# Designing a nanobody against propanediol dehydratase

The target is bacterial propanediol dehydratase: MYVEQERPTVKIFFHEGPRSAALLRQIGFGLEEEGIPYEAVADSSEDEACGLAWNAARASQMEVGIGIDAGTVALHYAKLDRDRPLLKTAAASDSEEIRVIGTNAGRLVKKLPLKITESIVDKVVK

The starting nanobody, numbered sequentially rather than by an antibody scheme: QVQLVESGGGLVQVGGSLRLSCVVSGSSFSLSVVGWYRQAPGKRREMVADITRGDSANYAGSVKGRFTISRDNAKKTSYLQMNNVKPEDTGVYYCRLGYSGIYWGQGTQVTVSS

All structures and binding outcomes here are computed predictions for the target–binder complex, not measurements.

## Trial 1

Problem: The starting nanobody is the reference, the design to beat. Its CDR1 Leu31 lies against target Glu6, and its CDR2 Asp50 forms a salt bridge with target Arg58. What does Leu31Lys/Asp50Gly do?

Solution: Computed binding goes down sharply, and the model cannot place the binder reliably. Losing the salt bridge is a plausible cause, though the swaps are not separated here.

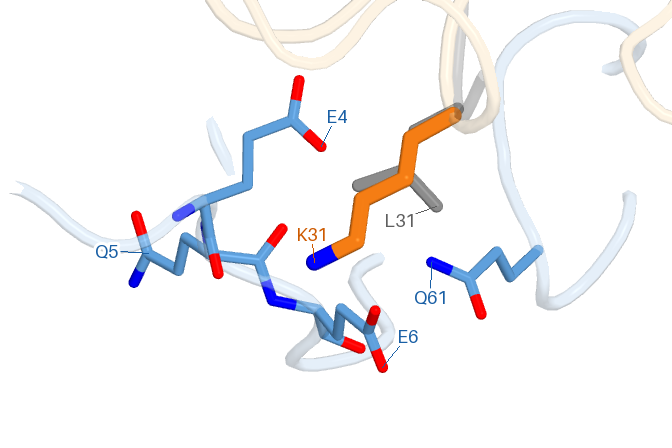
Leu31Lys overlaid on the reference pose near target Glu6 and Gln61, with the old side chain gray, the new one orange and target residues blue. Dashes in these pictures mark polar contacts in a single prediction; the text goes by what most predictions agree on, which may be fewer bonds.

## Trial 2

Problem: Binder Thr52, in CDR2, rests against Arg58 on a target helix. How does Thr52Gln fare?

Solution: The swap is predicted to weaken binding greatly, leaving the pose uncertain. Longer, more flexible glutamine may fit poorly where compact threonine sits.

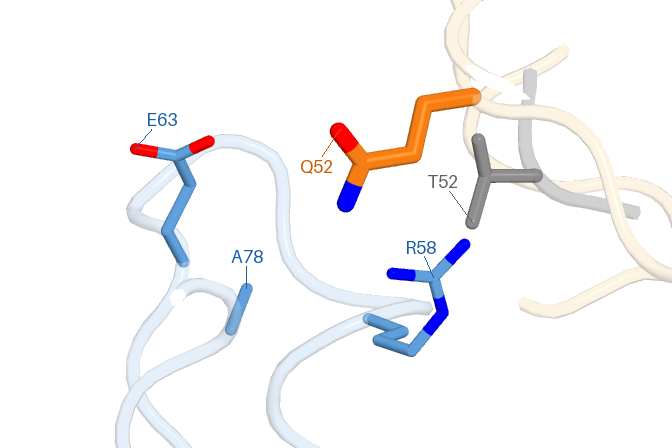
Thr52Gln with target Arg58, Glu63 and Ala78.

## Trial 3

Problem: In CDR3, Arg96 makes a salt bridge with target Asp43 and touches Ser45, while Tyr99 contacts target Lys11 and hydrogen-bonds to Gln61. What follows from Arg96Ser/Tyr99Phe?

Solution: Predicted affinity falls steeply, and no dependable pose emerges. The swaps remove a charge and tyrosine's hydroxyl, and either loss could matter.

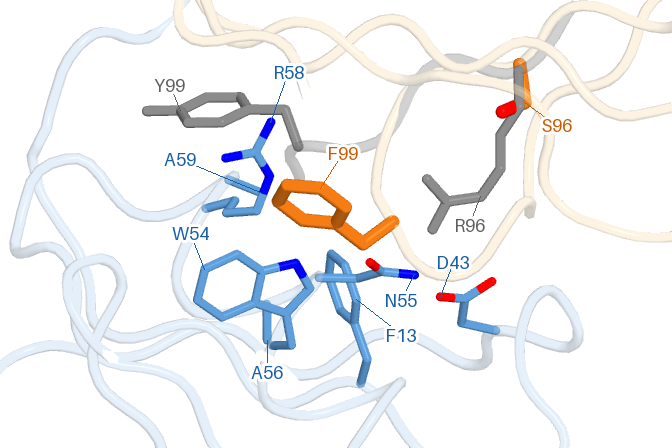
Arg96Ser/Tyr99Phe overlaid on the reference pose near target Phe13, Asp43 and Arg58.

## Trial 4

Problem: CDR1 Ser27 only grazes target Glu4. What is the effect of Ser27Arg?

Solution: Computed binding is about the same, so the reference stays. Arginine lies against target Tyr2 and Glu4 without forming a salt bridge. Contact with this possibly mobile end of the chain seems to add little.

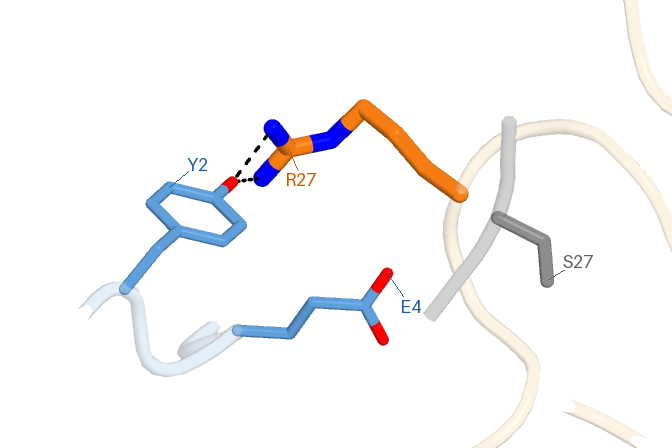
Ser27Arg with target Tyr2 and Glu4.

## Trial 5

Problem: In CDR1, Phe29 has no lasting contact with the target, and Ser30 brushes target Glu4. What happens with Phe29Pro/Ser30Thr?

Solution: The variant is far less likely to bind, by the model, and its placement is unresolved. Direct contacts do not explain this. Proline might distort the loop, but it is not tested alone.

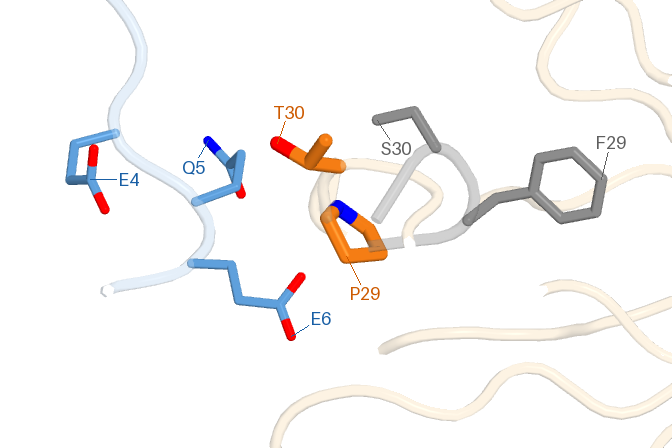
Phe29Pro/Ser30Thr with target Glu4, Gln5 and Glu6.

## Trial 6

Problem: CDR1 Leu31 touches target Glu6, and CDR2 Ser56 has a backbone hydrogen bond with target Arg58. What does Leu31Lys/Ser56Thr do?

Solution: Predicted affinity rises, and this variant becomes the reference. Both positions keep their contacts. Binder Arg53 gains a salt bridge with target Glu6 and trades packing on Gln61 for a hydrogen bond, while binder Tyr99 loses its bond to Gln61. Binder Arg44 now also packs against target Asp47.

Lysine may suit the acidic Glu6 loop, and threonine may brace CDR2, but neither earns sole credit. Since Lys31 is accommodated here, Asp50Gly becomes the likelier cause of the drop in trial 1.

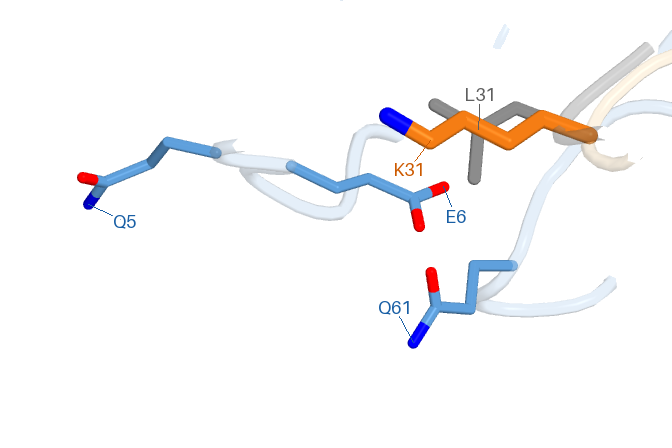
Leu31Lys with target Gln5, Glu6 and Gln61.

## Trial 7

Problem: CDR3 Ser100 hydrogen-bonds to Glu39 on a target strand. How does Ser100Arg compare?

Solution: It is predicted to destabilize the complex severely, and no trustworthy pose remains. Arginine could complement glutamate, but nearby target Lys11 may offset that attraction. The cause is uncertain.

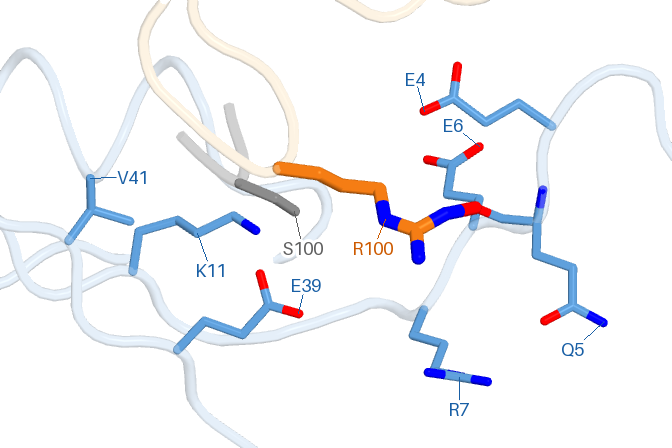
Ser100Arg with target Arg7, Lys11, Glu39 and Val41.

## Trial 8

Problem: CDR2 Asn58 makes glancing contact with target Trp54, Arg58 and Arg82. What comes of Asn58Gly?

Solution: The swap is predicted to strengthen binding and joins Lys31 and Thr56 in the new reference. Glycine only skims target Arg58. Binder Tyr37 gains packing on target Glu46, binder Arg53 returns from hydrogen bonding to packing on target Gln61, and binder Tyr99 loses packing on target Glu6. Removing a marginal side chain may let the surfaces settle together better.

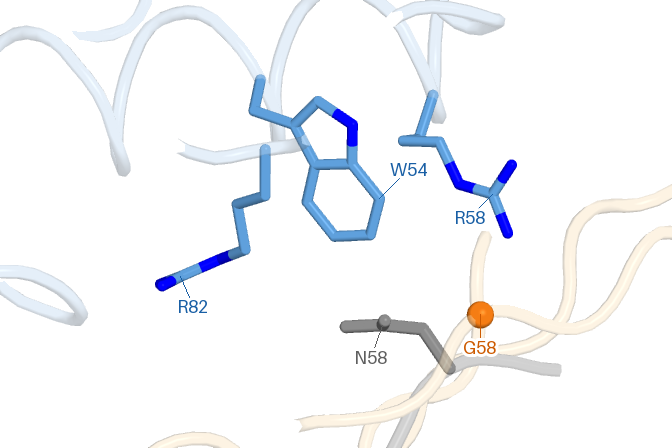
Asn58Gly with target Trp54, Arg58 and Arg82.

## Trial 9

Problem: Binder Asp50 now touches target Trp54 as well as pairing with Arg58, and binder Ser100 bonds to target Glu39. What does Asp50Tyr/Ser100Thr do?

Solution: Computed binding goes far down, with the binder's position left in doubt. Threonine retains a hydroxyl, whereas tyrosine removes a charge and adds bulk, so position 50 is the stronger suspect.

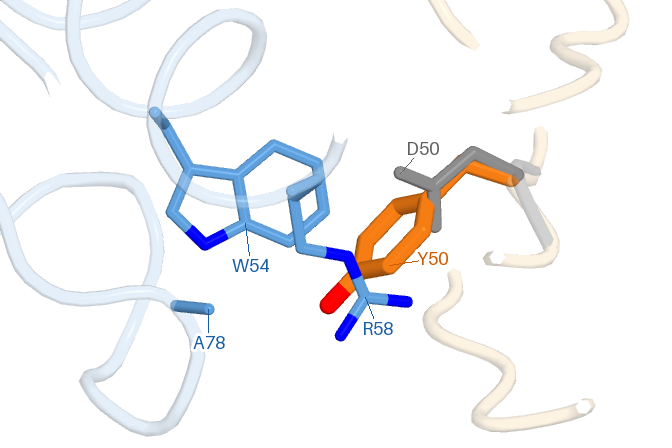
Asp50Tyr overlaid on the reference pose near target Trp54, Arg58 and Ala78.

## Trial 10

Problem: CDR3 Gly101 lightly touches target Val41. What is the result of Gly101Leu?

Solution: Predicted affinity falls heavily. Leucine still only grazes Val41, so the contacts offer no explanation. The loop may need a backbone shape that glycine adopts more easily.

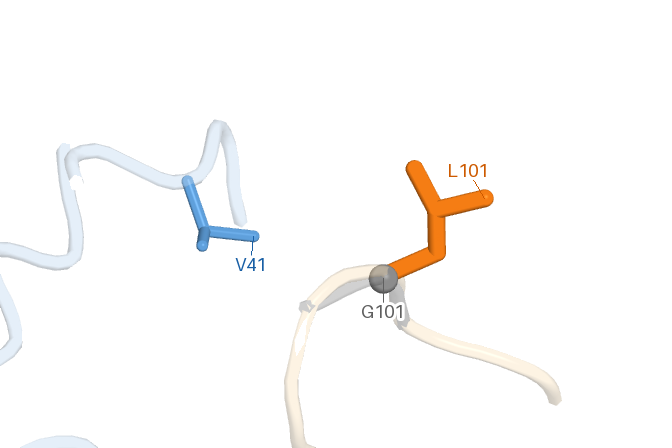
Gly101Leu with target Val41.

## Trial 11

Problem: With Gly58 in the reference, binder Ser100 still hydrogen-bonds to target Glu39. How does Ser100Arg fare in this setting?

Solution: Predicted affinity is essentially unchanged, and serine stays. Arginine packs against Glu39 and forms a salt bridge with it, but also approaches positively charged target Lys11, so attraction and repulsion may cancel. The contrast with trial 7 could reflect the Gly58 background or variability in the prediction.

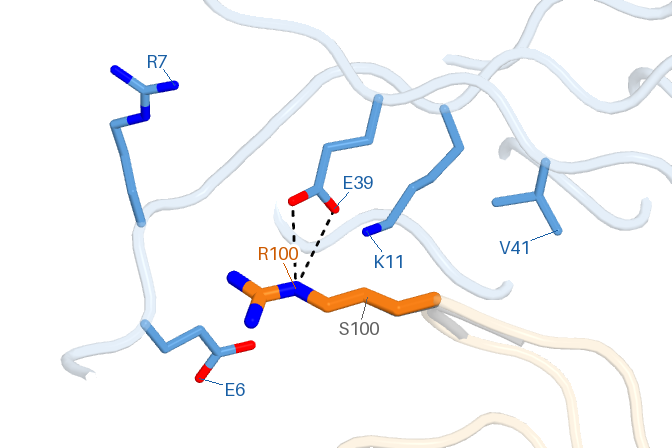
Ser100Arg with target Lys11, Glu39 and Val41.

## Trial 12

Problem: Binder Ser100 offers its hydroxyl to target Glu39. What happens with Ser100Phe?

Solution: By the model, this variant is less likely to bind. The ring rests against Glu39 but cannot replace the hydrogen bond, which suggests that the carboxylate prefers a polar partner.

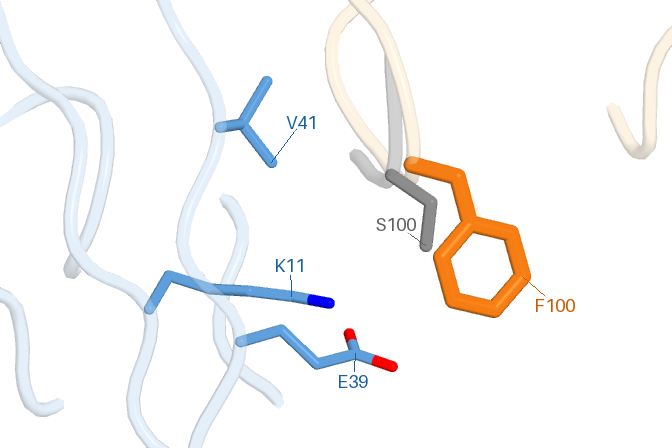
Ser100Phe with target Lys11, Glu39 and Val41.

## Trial 13

Problem: Binder Asp50 engages target Trp54 and Arg58, and binder Ser100 engages target Glu39. What does Asp50Phe/Ser100Trp do?

Solution: The pair is predicted to weaken binding drastically, and the model finds no convincing arrangement. Large rings replace small polar partners of charged target residues, so both swaps could contribute.

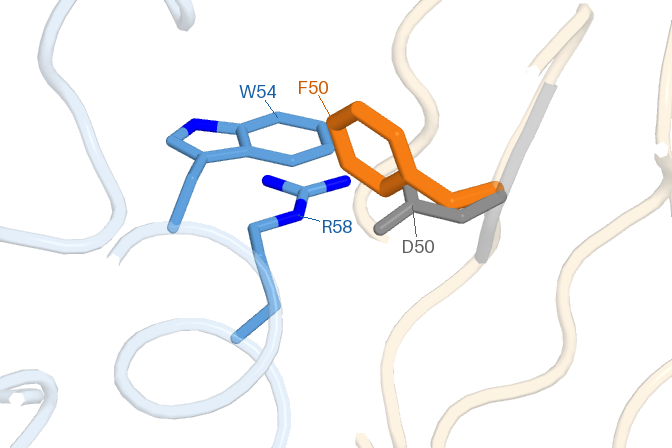
Asp50Phe overlaid on the reference pose near target Trp54 and Arg58.

## Trial 14

Problem: Binder Lys31 lies against target Glu6, and binder Gly58 skims target Arg58. What follows from Lys31Ser/Gly58Asn?

Solution: Computed binding goes down markedly, and the pose becomes unreliable. Restoring asparagine undoes the gain of trial 8, and serine may be too short to hold the Glu6 contact. Their shares are unknown.

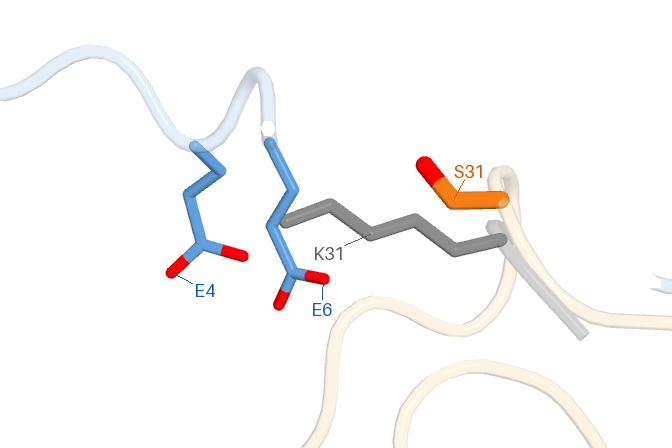
Lys31Ser with target Glu4 and Glu6.

## Trial 15

Problem: In CDR1, Ser28 makes no persistent target contact, while Val33 sits against target Arg58 and Ala59. How does Ser28Val/Val33Lys compare?

Solution: The model makes this variant much less likely to bind and cannot settle on a pose. A long, positive lysine beside target Arg58 is the more obvious suspect, although the swap at 28 may contribute.

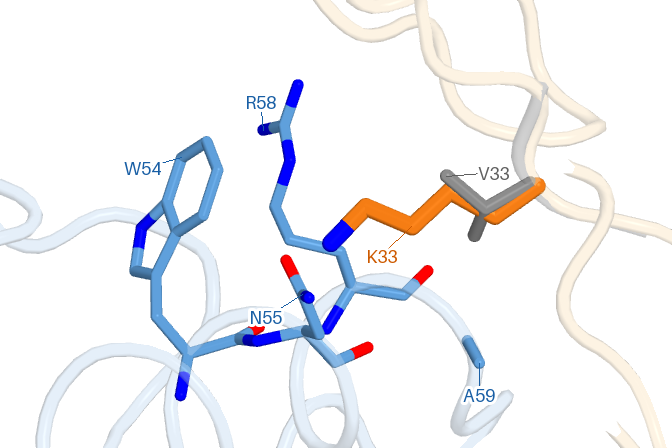
Val33Lys overlaid on the reference pose near target Trp54, Asn55, Arg58 and Ala59.

## Trial 16

Problem: CDR3 Ile102 packs against target Phe13, Val41 and Asp43. What is the effect of Ile102Leu?

Solution: Predicted affinity falls a long way. Leucine keeps only the Asp43 contact. Binder Tyr99 also loses target Lys11, and binder Ser100 loses its bond to target Glu39. The two isomers differ in where they branch, so isoleucine's shape probably both fits the hydrophobic patch and positions the loop.

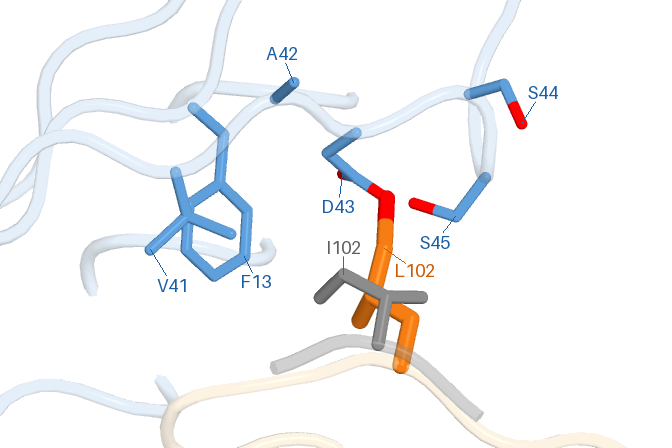
Ile102Leu with target Phe13, Val41 and Asp43.

## Trial 17

Problem: Binder Arg96 forms a salt bridge with target Asp43, and both touches and hydrogen-bonds to Ser45. What does Arg96Asn do?

Solution: This swap is predicted to destabilize the complex greatly, leaving no credible pose. Short, neutral asparagine probably cannot engage the acidic loop as arginine does. Losing Arg96 may therefore be enough to explain trial 3.

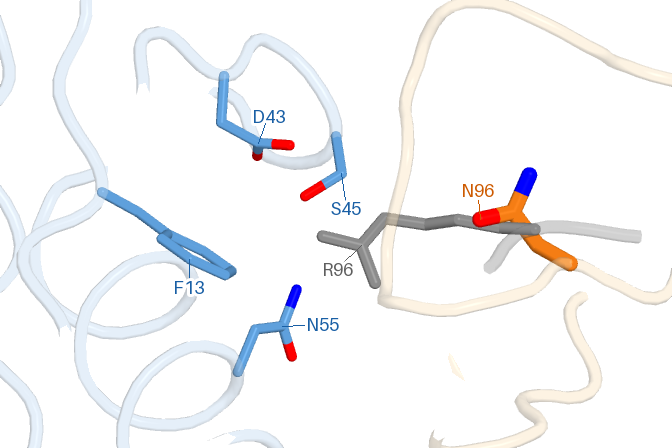
Arg96Asn with target Phe13, Asp43, Ser45 and Asn55.

## Trial 18

Problem: Binder Ser28 has no consistent target partner, and binder Ser100 hydrogen-bonds to target Glu39. What comes of Ser28Ala/Ser100Gly?

Solution: Computed binding goes down steeply. Alanine also stays clear of the target, and glycine loses Glu39, merely brushing Val41. Binder Lys31 and Tyr99 lose their respective packing and hydrogen bond with target Glu6, and binder Ile102 loses target Phe13. A looser CDR3 could explain this, but neither swap is isolated.

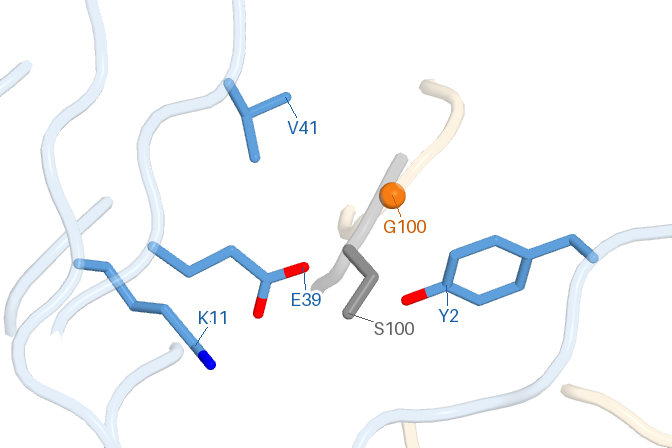
Ser100Gly with target Lys11, Glu39 and Val41.

## What this target wants

The best design comes from trial 8 and carries Leu31Lys/Ser56Thr/Asn58Gly. It is predicted to bind far more strongly than the start, with a confidently modelled interface.

Its sequence: QVQLVESGGGLVQVGGSLRLSCVVSGSSFSKSVVGWYRQAPGKRREMVADITRGDTAGYAGSVKGRFTISRDNAKKTSYLQMNNVKPEDTGVYYCRLGYSGIYWGQGTQVTVSS

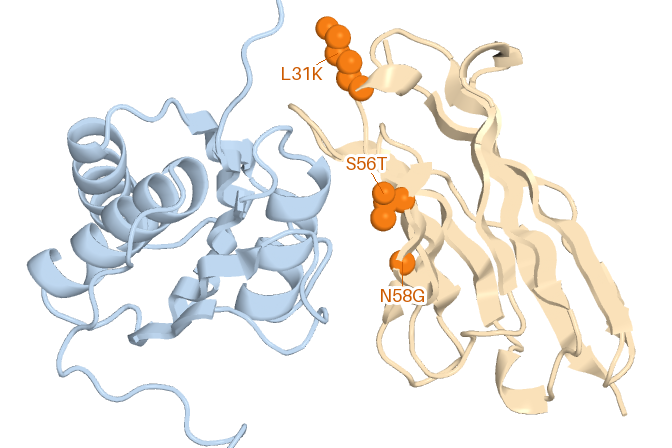
The final complex, with the target pale blue, the binder pale orange and the side chains that differ from the start as orange spheres.

Around the target's helical Arg58, the predictions favor acidic binder Asp50 and compact Val33 and Thr52, with Thr56 supplying a backbone hydrogen bond and glycine at binder position 58. Every variant lacking Asp50 fares badly, though each includes another swap.

The target's acidic loops suit positive binder residues: Arg96 at Asp43, framework Arg44 at Asp47, and Arg53 and Lys31 at Glu6. Framework Tyr37, Met47 and Trp104 add contacts with target Glu46, Trp54 and Ser45 respectively, but these positions are untested.

Along the target's strands, the predictions favor binder Ile102 against Phe13 and Val41, glycine at 101, and a hydrogen-bond donor at 100 facing Glu39. Serine suffices there, and arginine at best matches it. Binder Tyr99 links target Lys11 and Glu6.

The predictions argue against shortening and neutralizing binder Arg96, lengthening Thr52, adding bulk at 101, placing a nonpolar ring at 100, or treating leucine as equivalent to Ile102.